Scientist: The surface this antibody Fv covers is a patch of strands and adjoining loops on a DUF2158 domain-containing protein.

The target reads: MTQASPKAQSAQIVGKVEYREGDGANLVIRPGAVKVQTGLNDVTLSWEDEGTRGSTAIPLNDFKRFVAEGKIKLAA

The starting heavy and light chains read: VH: QVQLVQSGAEVKKPGSSVKVSCKASGGNFRTRDLNWVRQAPGQGLEWMGGIFPFDDDTNYAQKFQGRVTITADKSTSTAYMELSSLRSEDTAVYYCARIAPRVLSNNGEGGVWGQGTTVTVSS VL: QSVLTQPPSASGTPGQRVTISCSGSSSNIGAGSVNWYQQLPGTAPKLLIYDNNKRPSGVPDRFSGSKSGTSASLAISGLQSEDEADYYCAALDRSIKEIVFGGGIKLTVL

Computed backbone of the complex, before any changes:
């Protein structure tokens, strides 16, 4: 079996995926490729957008909902 | 909302180094690039480099490669920019900023700048 | 010399529309998004326009951005005295992999 850290996957943001950072306004992940690291209770998404990088962790259930709604498409 | 607060003004001699700090509050420090931009008196804005605190990946403008070091302390949500071998031409206001061509917020909150740190290099 | 070219100054009268230009190349403006920054005297720059034509919260709708080919424009309608500032365009340059700024344009309101 592999090590404790899960291997990063690729996915595509194709719909509007909002998340909250701290106590500020909701933020939107830009459409396009993201790396996905699935943890026990959350999912970390990370991306690069025109030389600027971003990352967020969202609850596992929210991630599953976005996938089910077609807003996030997983790579094969 | 993220706020960026920088260290105070510095007076330095040629040949020395300066290290400017930038403390982030009100948001996740690790999740966004932090960039350094300088502005010499009466001149325009000049990008120096940036860091992605999530994985400590850095980029530097070619002009500053070898003289600039950008670091992040995630435990204190503070980024640092160190410029070595200072010359009089390095006299400028140094800003930390979140610079994104496409801001990742519906209301544009990803475009925050620090207040600036004046560095004066004189003999 | 700045990688993005702006005229050094522009002027207008209150109530008028002024357009501020920014010229780049296929490796920067032609390849991606343009931001605009406003810098009032003695202050840090402030994001005015992002992603070519989008306004952050709190920026009046009399500010508008556009881009065509390798050039970008900032338009200010209904010019007001508080619009007197320096204005910078910015973009990622993909050939040198750096964020580049225009030289800045000083807008005077007469």
């Amino acid at each position: 079996m592999t090590q404790a850290s899960p291997k990063a996957q690729s996915a595509q943001i194709v719909g509007k995926v909002e998340y909250r950072e701290g106590d500020g306004a909701n933020l939107v992940i830009r459409p396009g490729a993201v790396k996905v690291q699935t943890g026990l209770n959350d999912v970390t998404l990370s991306w690069e957008d025109e030389g600027t990088r971003g990352s967020t962790a969202i609850p596992l259930n929210d991630f599953k909902r976005f996938v089910a709604e077609g807003k996030i498409k997983l790579a094969a | 909302q993220v706020q960026l607060v920088q260290s105070g003004a510095e007076v330095k001699k040629p040949g020395s180094s300066v290290k400017v700090s930038c403390k982030a509050s009100g948001g996740n420090f690790r999740t966004r690039d932090l960039n350094w931009v300088r502005q010499a008196p009466g001149q325009g804005l000049e990008w120096m480099g940036g860091i992605f605190p999530f994985d400590d990946d850095t980029n530097y403008a070619q002009k500053f490669q070898g003289r600039v070091t950008i670091t992040a302390d995630k435990s204190t949500s503070t980024a640092y920019m160190e410029l070595s071998s200072l010359r009089s031409e390095d006299t400028a206001v140094y800003y930390c900023a979140r610079i994104a061509p496409r801001v990742l917020s519906n209301n544009g909150e990803g475009g925050v700048w620090g207040q600036g740190t004046t560095v004066t290099v004189s003999s | 010399q700045s990688v993005l070219t702006q005229p050094p100054s522009a002027s207008g009268t209150p109530g008028q529309r002024v357009t501020i230009s920014c010229s780049g190349s296929s490796s920067n403006i032609g390849a991606g998004s343009v931001n605009w920054y406003q810098q009032l005297p003695g202050t840090a720059p402030k994001l005015l326009i992002y992603d070519n034509n989008k306004r952050p919260s709190g920026v009046p709708d009399r500010f508008s951005g556009s881009k065509s080919g390798t050039s970008a424009s900032l338009a200010i309608s209904g010019l007001q005295s508080e619009d007197e500032a320096d204005y910078y365009c910015a973009a990622l340059d993909r050939s040198i992999k750096e964020i580049v700024f225009g030289g800045g344009i000083k807008l005077t309101v007469l």

How should I take the comparisons?

Colleague: Structures and outcomes alike come from computation, not measurement. Each step is compared with the template, the best design so far. Numbering is sequential along each chain.

Scientist: How would you classify heavy-chain V103R + light-chain L92W?

Colleague: Affinity-enhancing in the prediction, so it becomes the template. The start has no reliable placement on the target. Now light-chain W92 rests against the target's E50 and G51, a loop where glycine leaves room for a broad ring, while heavy-chain R103 only grazes target V28. Either change could be responsible.

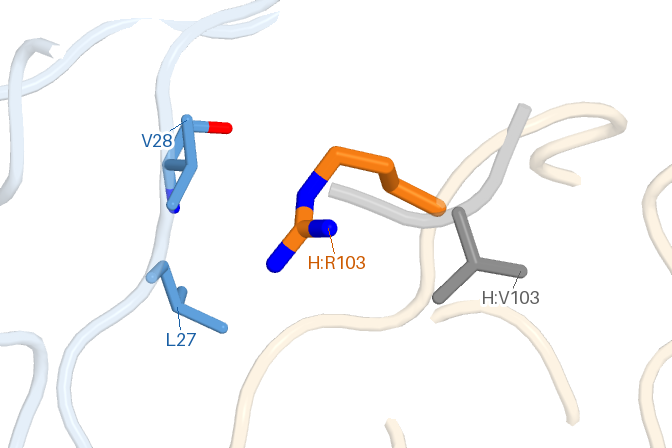
Heavy-chain V103R near target L27 and V28, with the old side chain gray, the new one orange and target residues blue. The close-ups each come from a single predicted structure, whose polar contacts are dashed; the text goes by what most predictions agree on, which may be fewer bonds.

Scientist: Is heavy-chain R102T + light-chain W92N predicted to strengthen or weaken binding?

Colleague: To weaken it greatly. Heavy-chain R102, in CDR-H3, forms salt bridges with target D49 and E50, and light-chain W92 covers the same loop. With both the charge and the ring gone, the model finds no dependable pose.

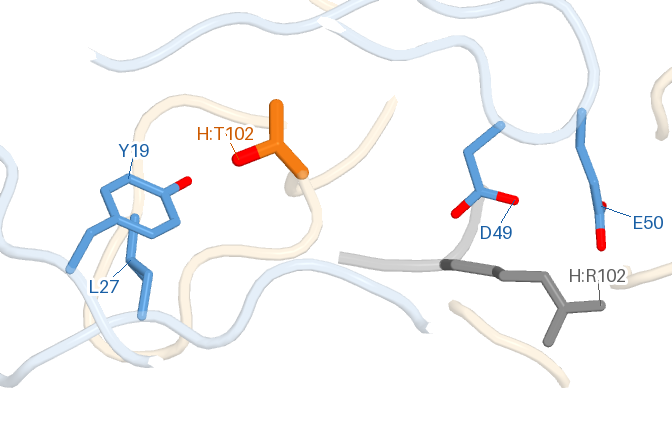
Heavy-chain R102T laid onto the template's pose, with target Y19, L27, D49 and E50.

Scientist: Is heavy-chain G50D + light-chain G32H an upgrade?

Colleague: Yes, a predicted upgrade, and both changes carry forward. Each glycine hardly reaches the target. Heavy-chain D50, in CDR-H2, now pairs its charge with target R53, and light-chain H32, in CDR-L1, lies against target E50. Heavy-chain R103 also settles against target R30. Side chains seem to fill unused space, though their contributions can't be separated.

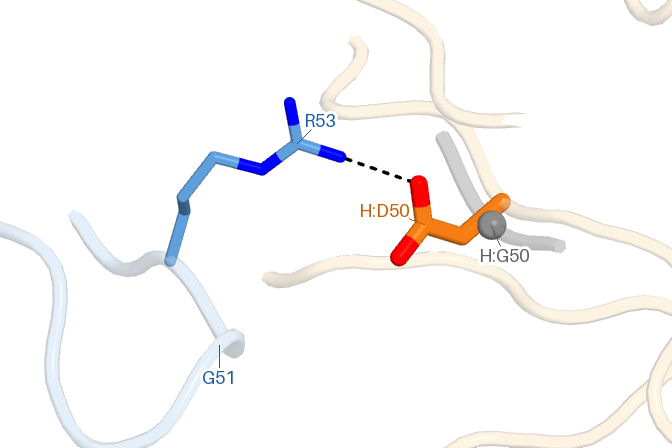
Heavy-chain G50D with target G51 and R53.

Scientist: Could heavy-chain D50G + N106S give a tighter hold?

Colleague: No, a much looser one is expected. The D50 salt bridge to target R53 disappears. Heavy-chain N106 sits against target G24 and hydrogen-bonds to the A25 backbone, whereas serine merely brushes N26. Heavy-chain P101 also leaves target T52, and a new bond from heavy-chain S105 to the target's N26 backbone apparently can't compensate.

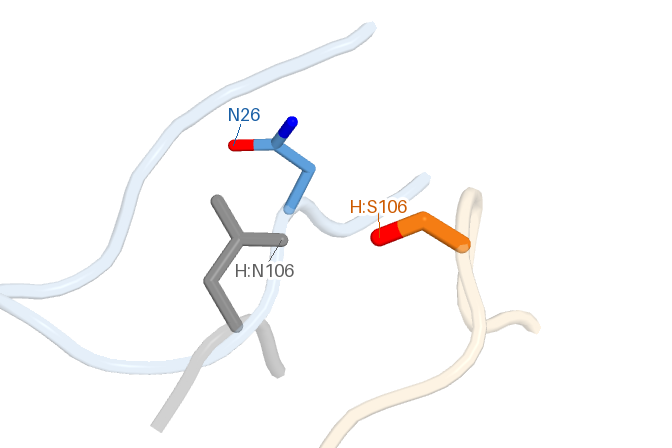
Heavy-chain N106S near target N26, with the template laid onto the new pose.

Scientist: Explain what heavy-chain F52Y + N106T does.

Colleague: It sharply impairs predicted binding. Heavy-chain F52 lies across target R53, G54 and S55; tyrosine keeps the first two contacts and hydrogen-bonds to S55. Threonine loses the asparagine's contacts. CDR-H3 gains bonds to target R30, but heavy-chain F54 leaves target T44 and S55, and heavy-chain R32 leaves target Y19. The added hydroxyl may disturb neighbouring packing.

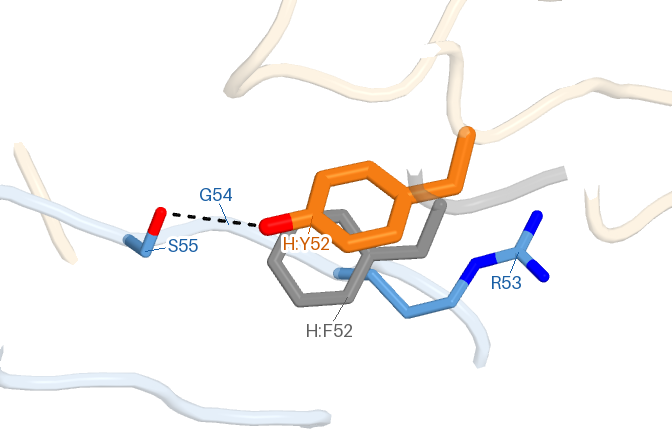
Heavy-chain F52Y with target R53, G54 and S55.

Scientist: Is heavy-chain D50A + N106T affinity-enhancing, affinity-reducing or neutral?

Colleague: Neutral, as modelled, so the template stays. Alanine gives up the bridge to target R53, and threonine the contacts with G24 and A25. However, the binder shifts, bringing heavy-chain R32 and R98 to target E21 and heavy-chain P101 to target L27, which may offset those losses. Neither replaced residue appears indispensable.

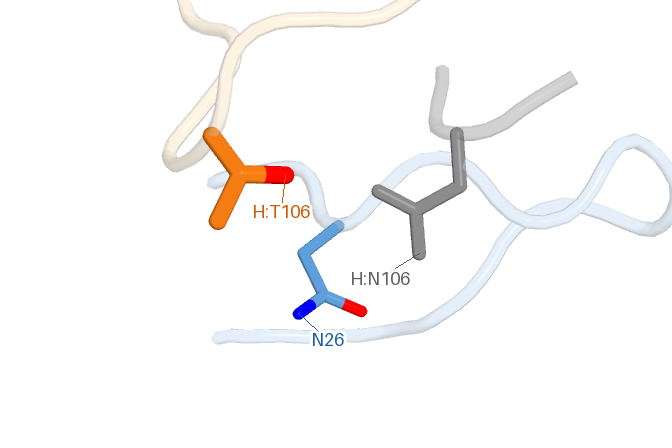
Heavy-chain N106T near target N26, with the template laid onto the new pose.

Scientist: Should heavy-chain A100L strengthen or weaken binding?

Colleague: Neither; predicted binding stays about the same, and alanine remains. Both side chains only skim target T52, so extra hydrophobic bulk at this CDR-H3 position seems to find nothing to fill.

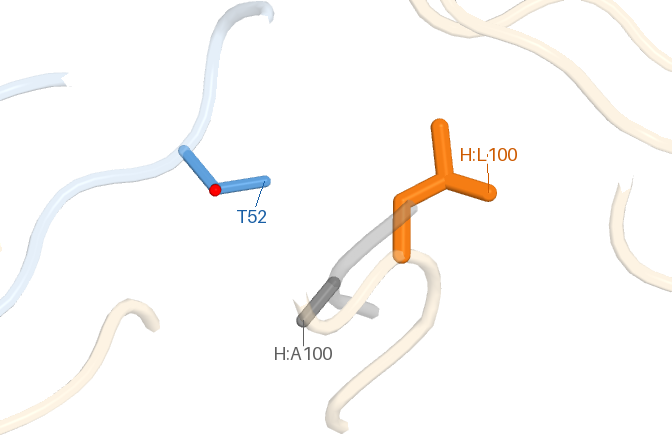
Heavy-chain A100L with target T52.

Scientist: Does heavy-chain D57E + N59E improve on the template?

Colleague: No, it's a large predicted downgrade. Heavy-chain D57 holds target R53 through a salt bridge and a backbone hydrogen bond. The longer glutamate keeps only the bridge, position 59 loses its faint contact with R53, and the pose moves. Negative charge alone seems insufficient in CDR-H2.

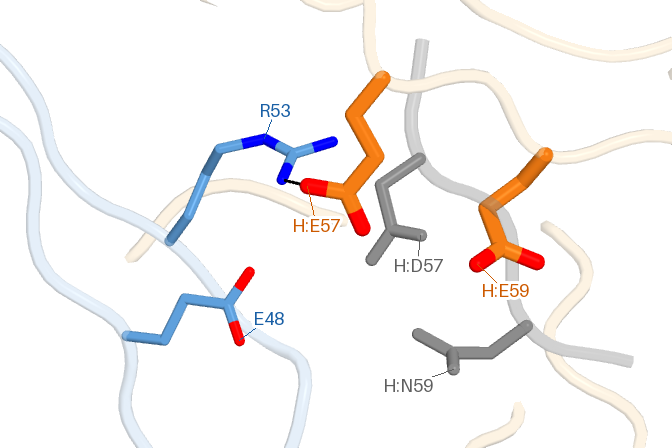
Heavy-chain D57E + N59E with target E48 and R53.

Scientist: Might heavy-chain R32Y + P101D tighten the hold?

Colleague: No, the computed hold is far looser, with no trustworthy pose. Heavy-chain R32, in CDR-H1, bridges to target E21 and hydrogen-bonds to Y19 and the S55 backbone, while heavy-chain P101 rests on target T52. Tyrosine can't supply that salt bridge, but this pair alone doesn't show which change is responsible.

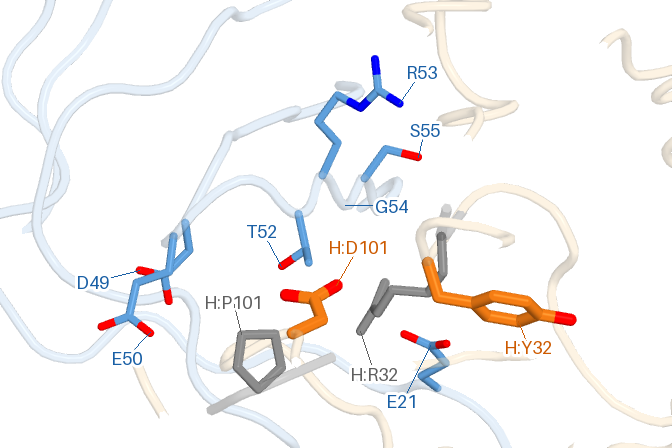
Heavy-chain R32Y + P101D laid onto the template's pose, with target residues including E21, T52 and S55.

Scientist: What does heavy-chain D57S + R102F do to binding?

Colleague: It impairs it in the model. Serine still hydrogen-bonds to target R53 and phenylalanine still lies on E50, but their predecessors' salt bridges to R53 and D49 are gone. Heavy-chain R103 picks up target D49, perhaps cushioning the loss.

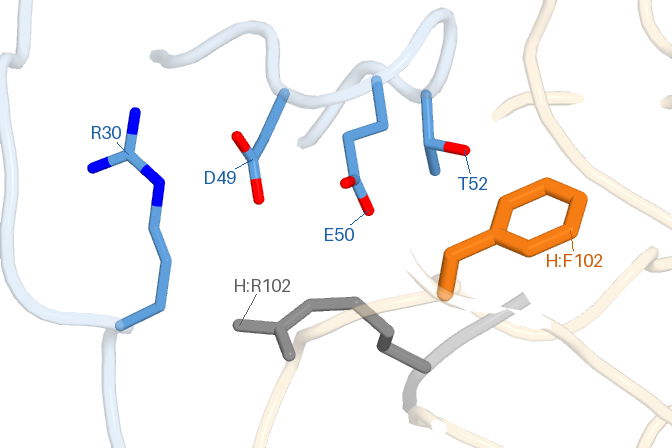
Heavy-chain R102F with target R30, D49, E50 and T52.

Scientist: How does heavy-chain D33E + light-chain W92L classify?

Colleague: Strongly affinity-reducing, by prediction, and no convincing pose remains. Heavy-chain D33 fits against target T52 and R53, engaging both the arginine's backbone and its charge. An extra methylene may spoil that fit, and leucine offers target E50 and G51 less surface than tryptophan. Either could matter.

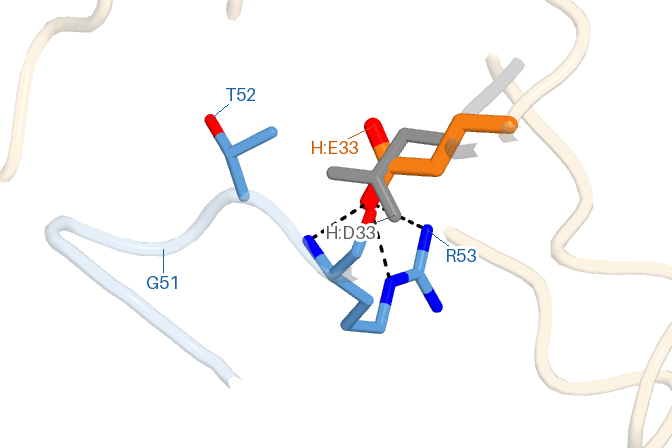
Heavy-chain D33E with target G51, T52 and R53.

Scientist: Is light-chain H32N + W92K expected to strengthen or weaken binding?

Colleague: Neither; it is predicted to bind about as well, and the template stands. Asparagine lies against target E50 as histidine does, while lysine scarcely meets E50 and G51. So the ring isn't essential here. A positive charge near the acidic loop might compensate, though no salt bridge appears.

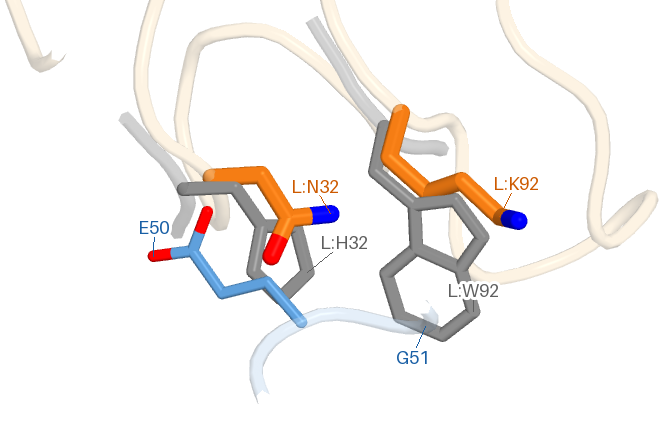
Light-chain H32N + W92K with target E50 and G51.

Scientist: Is heavy-chain N106P + light-chain H32S an upgrade?

Colleague: No, a predicted downgrade. The light-chain serine keeps contact with target E50, but the heavy-chain proline loses target G24 and A25 and finds no lasting partner. Proline also restricts the backbone, which may hinder CDR-H3 from adjusting.

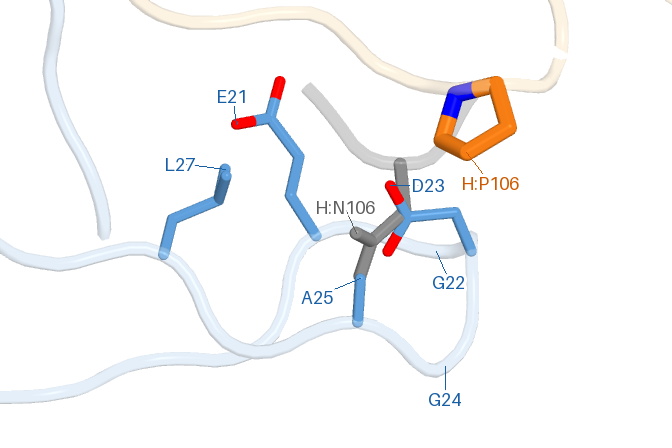
Heavy-chain N106P with target E21 through A25 and L27.

Scientist: Could heavy-chain P101D alone give a tighter hold?

Colleague: Yes, a tighter predicted hold, and it joins the template. Aspartate keeps proline's contact with target T52 and adds a hydrogen bond to W47. The backbones of heavy-chain R102 and R103 now bond to target R30, and that of heavy-chain D33 to target R53, although heavy-chain R32 loses target Y19. Removing proline may let the loop settle along the target. This also points toward heavy-chain R32Y as the trouble in the earlier pair.

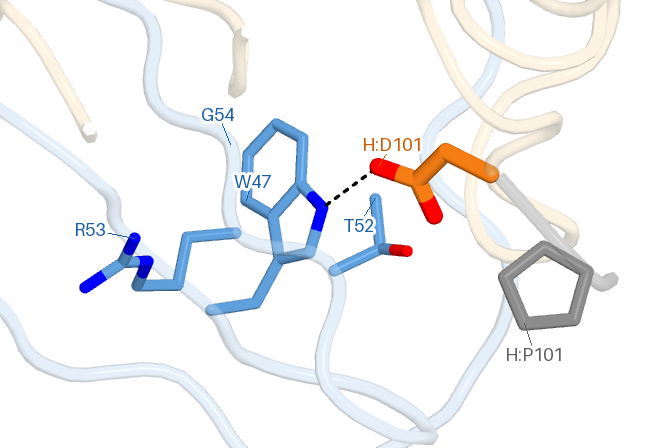
Heavy-chain P101D with target W47, T52, R53 and G54, with the preceding template laid onto the new pose.

Scientist: Explain the effect of heavy-chain R103L + N106S.

Colleague: It greatly impairs modelled binding. In this template, heavy-chain R103 hydrogen-bonds to the target backbone at R30, G32 and A33. Leucine lies against target L27 and W47, but its side chain can't donate such bonds. Serine trades the asparagine's packing on target L27 for a backbone bond with N26. Despite some new contacts with target R30, heavy-chain R32 loses target E21 and heavy-chain F54 loses target T44, suggesting a wider disturbance.

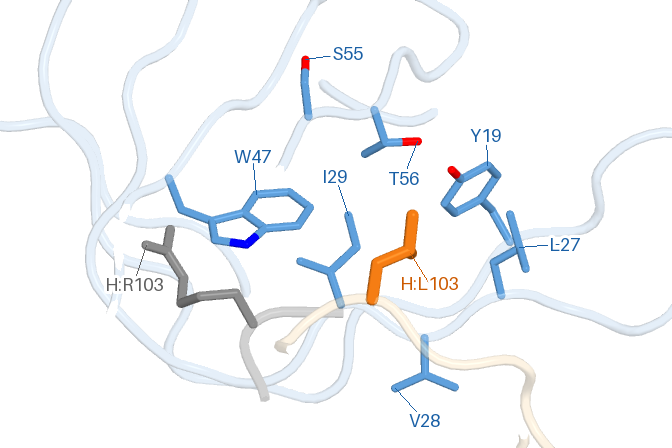
Heavy-chain R103L with target residues including L27, I29 and W47, with the template laid onto the new pose.

Scientist: And how would you classify heavy-chain F52Y + light-chain S33N?

Colleague: Strongly affinity-reducing in the prediction, with the placement left uncertain. Heavy-chain F52 rests on target R53 and G54, and light-chain S33 bonds to target E50 through both backbone and side chain. The larger replacements may crowd these sites. Both variants carrying this tyrosine fare badly, though neither isolates it.

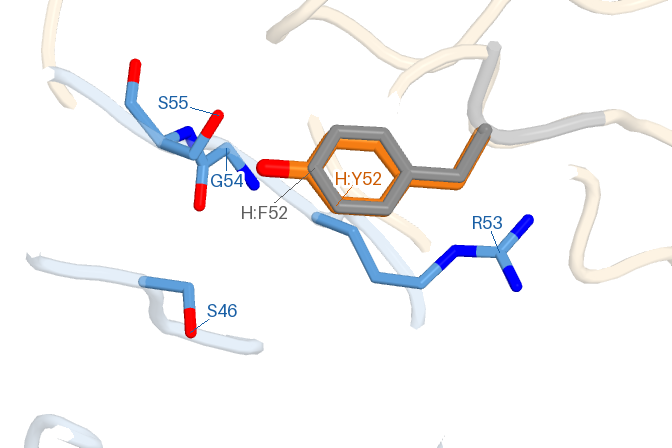
Heavy-chain F52Y laid onto the template's pose, with target S46, R53, G54 and S55.

Scientist: Which design comes out best overall?

Colleague: The one with heavy-chain G50D + P101D + V103R and light-chain G32H + L92W. It ranks far above the start and has a confidently predicted interface.

Its sequence is: VH: QVQLVQSGAEVKKPGSSVKVSCKASGGNFRTRDLNWVRQAPGQGLEWMGDIFPFDDDTNYAQKFQGRVTITADKSTSTAYMELSSLRSEDTAVYYCARIADRRLSNNGEGGVWGQGTTVTVSS VL: QSVLTQPPSASGTPGQRVTISCSGSSSNIGAHSVNWYQQLPGTAPKLLIYDNNKRPSGVPDRFSGSKSGTSASLAISGLQSEDEADYYCAAWDRSIKEIVFGGGIKLTVL

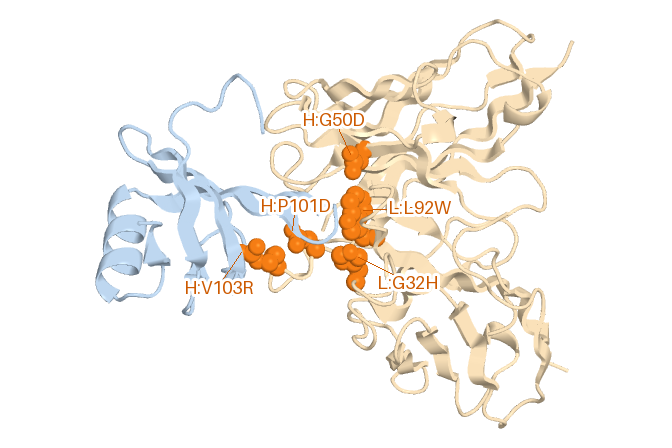
The final complex, with the target pale blue, the binder pale orange and side chains that differ from the start as orange spheres.

Scientist: So what does this target want from a binder?

Colleague: The predictions favor short acidic side chains around target R53, at heavy-chain 33, 57 and, less strictly, 50. They favor arginine at heavy-chain 32 for target E21, and at heavy-chain 102 for target D49 and E50. Heavy-chain F52 and F54 supply nonpolar packing on the strands.

In CDR-H3, they favor D101 bonding to target W47, the only gain traced to a single change, and R103 bonding to the target backbone, with L104 and S105 running alongside target V28 to R30. Light-chain H32, S33 and W92 surround target E50, though asparagine at 32 with lysine at 92 does about as well.

The cautions come from paired changes, so they are less certain: avoid lengthening heavy-chain D33 or D57, removing those arginines, adding a hydroxyl to heavy-chain F52, enlarging light-chain S33, or putting proline at heavy-chain 106.